# A minibinder against a HIRAN domain-containing protein

The starting design was a 78-residue minibinder modelled against a HIRAN domain-containing protein from Rhodobacterales. Its first strand paired with a target strand, while its second helix lay across the neighbouring surface.

Target: MASVNIDPSDLVGDSETTLVLAEFGEDPELPQARIFIAGLQYYDYNAVDDILGRIRPKRGDRLQLVRQPENPYDGNAVEVWWRNGRLQLGHLPRDVATKVAPLIDAGDAIRCYAVNSGNGESWSVQALLISEHLPEELSGG

Starting design: SRRERLRRERERFERNYPEFQAKAEEIARKYADDPRALRYQLFDLGELFDLEVNSISKRGDTYYVQIASGNKLIAKIN

Folding the sequences together gives this model.
């Protein structure tokens, strides 16, 4: 992966994102990006489970990333899961996945938190990505 | 401080990783034909050993588990 200097000052200009980092106990100087979760309508999101109730993440919930390099439609595919990988919410949007997949493949630590629960509709849930080497073009969000 | 938290995470990783790895290899063998169960078990194992699993990736038949420690660490399973 080509090295890109991540400028933490790009993160200071987003007060909502900075507040979310502090709320989750993360280092506000780490690069972060707020992104939409794609594909909510096609997976477990907003279904009703007999035990778990309505499947919607809560703000601050840790989400799990599962890399799918053998995906025939997108070699950069990254799935987004909830409840310790038990339930799939969706996946990273293609343009985000292109930048995140190399980080996962290189072994960089990357954390993912739900920003909101959404309203059951597609594109209604955002997640926060946090990684020391998160590319600058994602941090502008 | 956050630097103290990261140092503690690294110390926990070094204490707990050998047993975590041994059990993760057992899980990978036991659930080789059930990738969803395998992923669930790996995330759950991290919680049991007080290791923060950041992500899981799969390349071929090998799972790569990233564990937070303040450093870039990869636990290779299978």
């Amino acid at each position: 992966m080509a090295s890109v200097n991540i400028d933490p000052s790009d993160l200071v200009g987003d007060s909502e994102t900075t507040l979310v980092l502090a709320e989750f106990g993360e280092d506000p100087e780490l690069p972060q990006a707020r992104i939409f979760i794609a594909g909510l309508q096609y997976y477990d999101y907003n279904a009703v489970d007999d035990i778990l109730g309505r499947i919607r993440p809560k703000r601050g919930d840790r989400l799990q990333l599962v890399r799918q390099p053998e995906n025939p439609y997108d070699g950069n595919a990254v799935e987004v899961w909830w409840r310790n990988g038990r339930l799939q919410l969706g996946h990273l949007p293609r343009d985000v996945a292109t930048k995140v997949a190399p980080l996962i493949d290189a072994g960089d630590a990357i954390r993912c938190y739900a920003v909101n629960s959404g309203n059951g509709e597609s594109w209604s849930v955002q997640a926060l990505l946090i990684s020391e080497h998160l590319p600058e073009e994602l941090s502008g969000g | 401080s956050r630097r103290e938290r990261l140092r503690r995470e690294r110390e926990r990783f070094e204490r707990n990783y050998p047993e975590f790895q041994a059990k993760a290899e057992e899980i990978a063998r036991k659930y080789a034909d059930d990738p969803r169960a395998l992923r669930y078990q790996l995330f759950d194992l991290g919680e049991l050993f007080d290791l923060e699993v950041n992500s899981i990736s799969k390349r071929g038949d090998t799972y790569y588990v990233q564990i937070a420690s303040g450093n870039k660490l990869i636990a290779k399973i299978n």

Binder Ile56 made backbone hydrogen bonds with target Leu65 and Arg67. From the helix, Phe43 rested against target Gln64, Asn84 and Gly85, and Glu47 hydrogen-bonded to Asn84.

All structures and shifts in binding came from computation, not experiment. Each variant was compared with its parent, the best design up to that point.

## p.Arg2Gln/p.Glu47Ile/p.Ile74Leu

This variant ranked worse than the starting design. It could not be placed reliably, leaving its contacts unknown. Binder Arg2 and Ile74 had only grazed the target, whereas Glu47 had made a side-chain hydrogen bond that isoleucine cannot form. That loss was a plausible cause, but no swap was isolated.

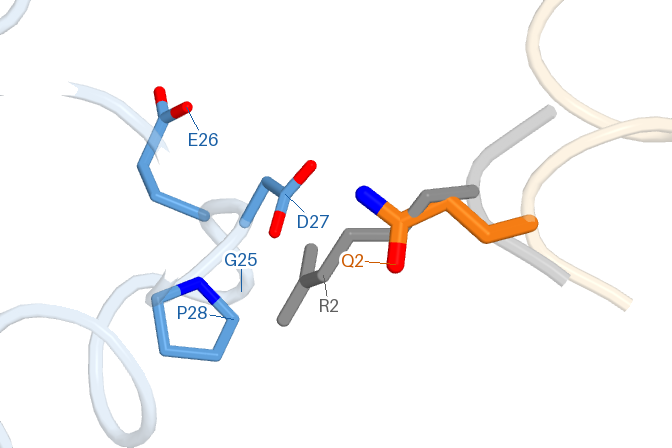
p.Arg2Gln, overlaid on the parent's pose near target Glu26 and Asp27, with the old side chain gray, the new one orange and target residues blue. Throughout, dashed lines are the polar contacts of just the one model drawn; a bond that most other predictions lack is treated as absent in the text.

## p.Arg36Lys/p.Tyr40Ala/p.Asn54Ser

Predicted binding was far stronger with these swaps, and the variant became the parent. Binder Lys36 stayed against target Trp81, exchanging arginine's salt bridge with target Asp44 for contact with Arg86, including a hydrogen bond to its backbone. Ala40 kept tyrosine's contact with target Arg86 but not Asn84. Ser54 gave up a hydrogen bond to target Arg62 and paired with the Leu65 backbone. Binder Arg59 also gained a salt bridge to target Asp105. Smaller side chains may have allowed closer seating, though their contributions could not be separated.

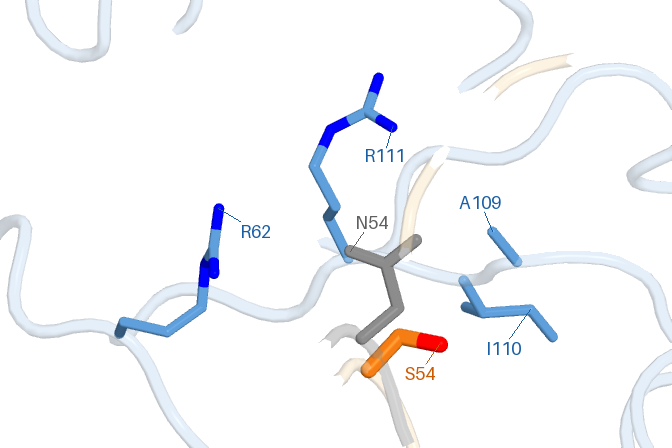
p.Asn54Ser beside target Arg62, Ala109 and Ile110.

## p.Gln66Asn

This swap was predicted to stabilize the complex and was carried forward. In the parent, Gln66 had simply leaned on target Gly107. Asn66 kept that contact, touched Asp108 and hydrogen-bonded to the target backbone at Ile104 and Asp108. One methylene fewer apparently positioned the amide better.

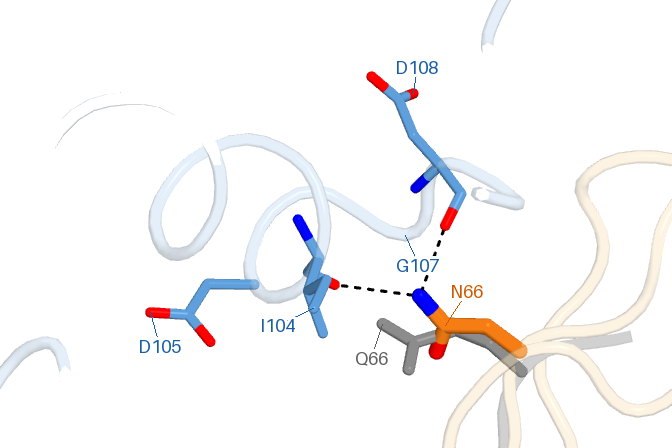
p.Gln66Asn with target Ile104, Gly107 and Asp108.

## p.Ala68Asp/p.Ala75Val

The pair ranked better, and both swaps entered the parent. Where alanine had only brushed the target, binder Asp68 formed a salt bridge with target Arg62 and lay against Arg111. Binder Arg2 also gained a salt bridge to target Glu26, while Ser54 lost its hydrogen bonds to the target backbone. Position 75 made no lasting contact either way, so an acid near the arginines was the likelier, though unisolated, explanation.

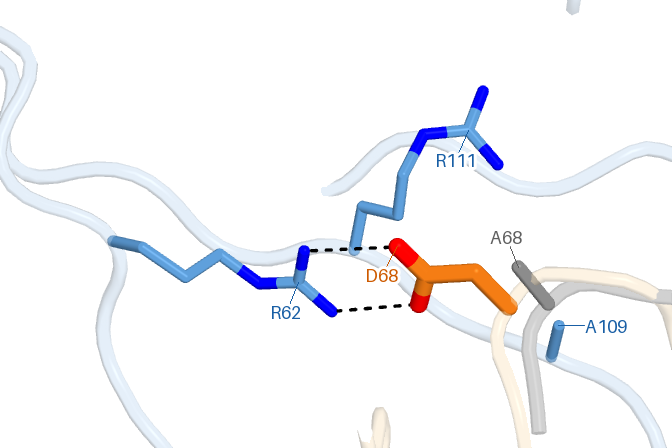
p.Ala68Asp near target Arg62, Ala109 and Arg111.

## p.Ser57Trp

Tryptophan here made predicted binding far weaker. Binder Ser57 had touched target Arg67; the indole also reached Pro69, Ile104 and Asp105. Meanwhile, binder Arg2 lost target Glu26 and Arg111, suggesting that the added bulk shifted the binder.

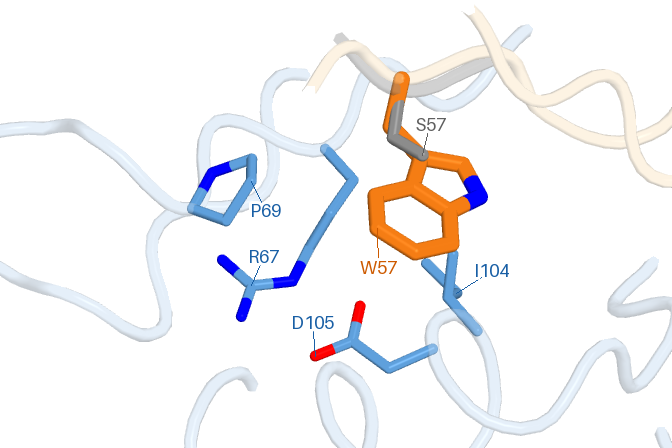
p.Ser57Trp among target Arg67, Pro69, Ile104 and Asp105.

## p.Ala40Gln

The glutamine variant ranked about level with the parent and was not kept. Gln40 retained alanine's contact with target Arg86 and added hydrogen bonds to the Asn84 and Arg86 backbone. Binder Lys36, however, lost its hold on target Trp81 and Arg86, so gains and losses may have cancelled.

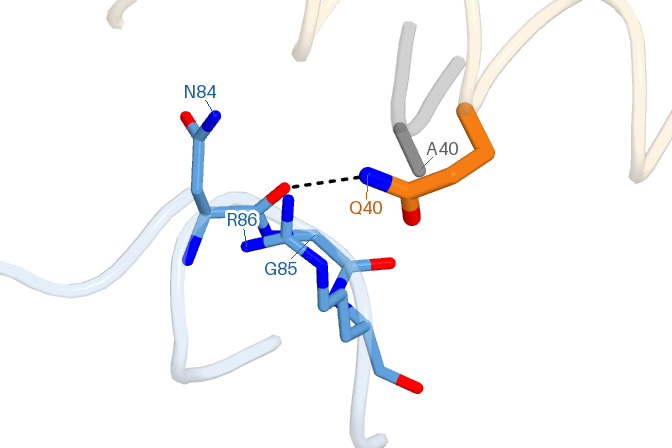
p.Ala40Gln beside target Asn84, Gly85 and Arg86.

## p.Ser57Pro

Proline was predicted to destabilize the complex greatly. It touched target Ile104 instead of Arg67, and binder Arg2 and Phe43 both lost contacts. Proline restricts the backbone and lacks an amide hydrogen, which probably suited the pairing strand poorly.

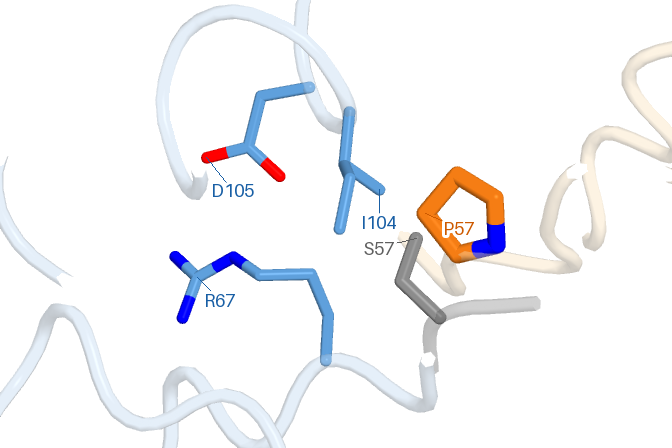
p.Ser57Pro with target Arg67, Ile104 and Asp105.

## p.Asp68Lys

This charge reversal was inferior by the score. The salt bridge to target Arg62 disappeared, and Lys68 placed a positive charge beside target Arg111. Binder Arg2 also lost its bridge to target Glu26. As a lone swap, it supported a preference for acid over base here.

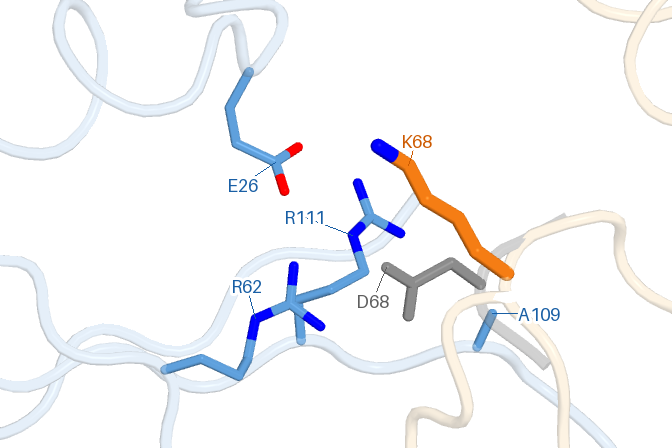
p.Asp68Lys with target Glu26, Arg62 and Arg111.

## p.Lys36Thr

Predicted binding was essentially unchanged with threonine, and the parent kept lysine. Thr36 still met target Trp81 but no longer reached Arg86, suggesting that lysine's contacts with that arginine were dispensable.

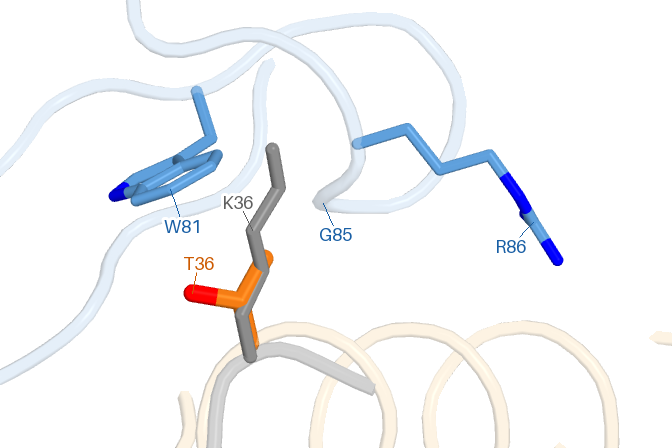
p.Lys36Thr near target Trp81 and Arg86.

## p.Arg2Ser/p.Ser54Trp/p.Ser55Val

Together these swaps ranked worse. Binder Ser2 lost arginine's contacts with target Phe24, Glu26, Arg111 and Tyr113. Trp54 left target Ala109 and spread over Arg62 and Arg111 through Tyr113, while Val55 kept serine's partners. Binder Asp68 lost its salt bridge, perhaps through crowding by the indole. Either set of losses could have contributed.

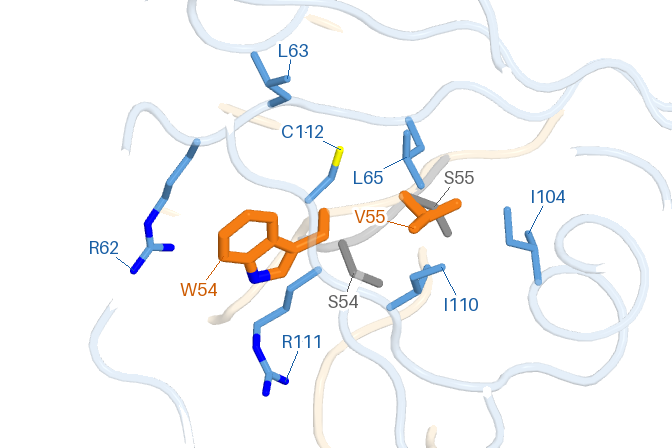
p.Ser54Trp/p.Ser55Val among target Arg62, Leu65, Ile104 and Arg111.

## p.Arg3Lys/p.Gln41Glu

This variant was comparable to the parent by the score and was not adopted. Binder position 3 stayed out of the interface. Glu41, like glutamine, only skimmed target Arg86, so its new charge found no steady partner.

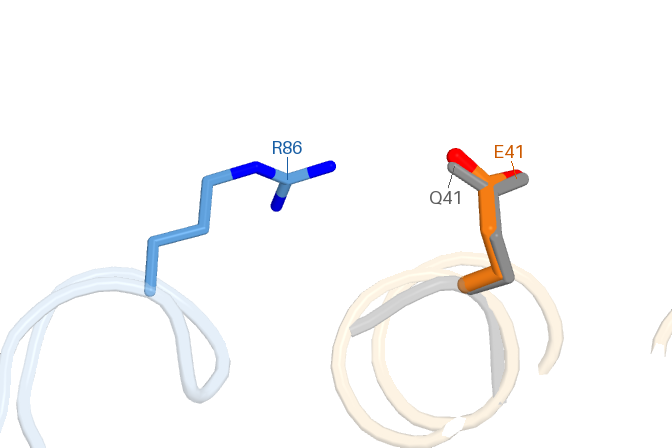
p.Gln41Glu near target Arg86.

## p.Lys36Arg/p.Asp68Ala

Restoring these starting residues left predicted binding far weaker. Binder Arg36 recovered its salt bridge to target Asp44, but Ala68 could not bridge to target Arg62, and binder Arg2 lost its hydrogen bond to target Tyr113. Removing the acid plausibly mattered, although a cost from Arg36 could not be excluded.

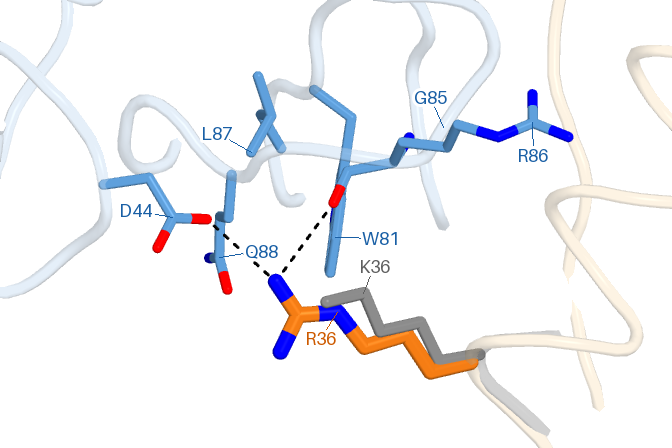
p.Lys36Arg with target Asp44, Trp81 and Arg86.

## p.Phe43His/p.Ile56Leu/p.Asp68Asn

The combination ranked far worse. The binder adopted another pose, in which His43 and Leu56 had no lasting contacts and Asn68 lay loosely near target Ile51 and Arg83. The aromatic packing, strand pairing and salt bridge from these positions vanished together, so no single swap could be blamed.

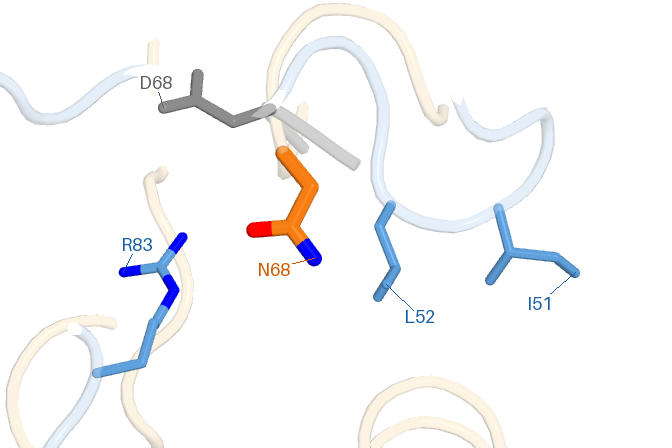
p.Asp68Asn near target Ile51, Leu52 and Arg83, with the parent overlaid on the new pose.

## p.Glu52Tyr/p.Asp68Val/p.Gly70Lys

These swaps were predicted to destabilize the complex. Binder Glu52 and Asp68 had each formed a salt bridge with target Arg62. Tyr52 instead lay against target Arg62 and Arg111 and hydrogen-bonded to the Cys112 backbone. Val68 touched target Ala109 and Arg111, while Lys70 found no partner. The new packing apparently did not replace the charge pairing.

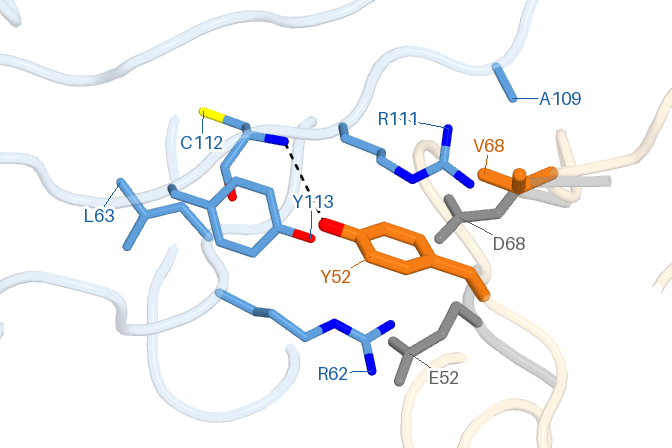
p.Glu52Tyr/p.Asp68Val beside target Arg62, Ala109, Arg111 and Cys112.

## p.Leu6Phe/p.Gly60Lys/p.Asp68Val

By the score, this variant was inferior. Binder Phe6 met target Arg111 more fully than leucine had, and Lys60 preserved the backbone hydrogen bond to target Glu70. Val68 again lacked the bridge to target Arg62, a possible cause shared with the preceding variant.

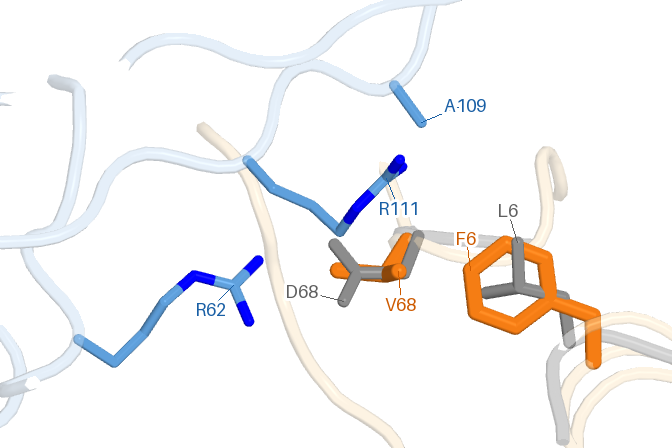
p.Leu6Phe/p.Asp68Val near target Arg62, Ala109 and Arg111.

## p.Ile56Arg

The arginine variant ranked far worse. It yielded no trustworthy placement, so contacts could not explain the result. Binder Ile56 had paired with target Leu65 and Arg67 through its backbone; its branched, hydrophobic side chain may have held that strand in shape.

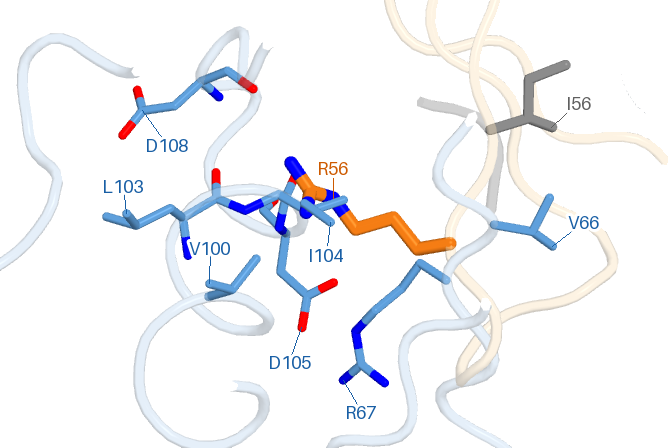
p.Ile56Arg, overlaid on the parent's pose, with target Val66, Arg67 and Ile104.

## The final design

The best design carried p.Arg36Lys/p.Tyr40Ala/p.Asn54Ser/p.Gln66Asn/p.Ala68Asp/p.Ala75Val. It ranked far better than the start, with a confidently predicted interface.

Final sequence: SRRERLRRERERFERNYPEFQAKAEEIARKYADDPKALRAQLFDLGELFDLEVSSISKRGDTYYVNIDSGNKLIVKIN

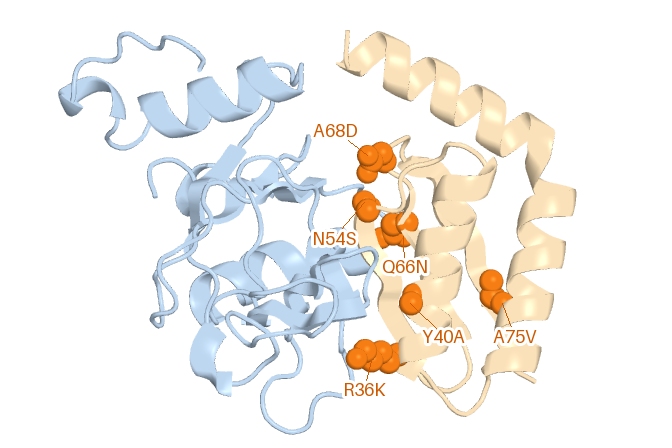
The final complex, with the target pale blue, the binder pale orange and side chains changed from the start as orange spheres.

## What this target wanted

The predictions favored a binder strand paired with target Leu65 and Arg67, with isoleucine at 56 and a small serine at 57. Beside it, binder Asn66 offered a short amide to the target backbone, while acids at 52 and 68 met target Arg62. Binder Arg2, aromatic Phe43 and hydrogen-bonding Glu47 also carried the interface, although they, like the small Ser54, were changed only in combinations. The helix tolerated lysine or threonine at 36 and alanine or glutamine at 40.

The predictions disfavored arginine at binder position 56, tryptophan or proline at 57, and every variant that removed Asp68. Extra contact from larger side chains brought no predicted gain when existing interactions were lost alongside it.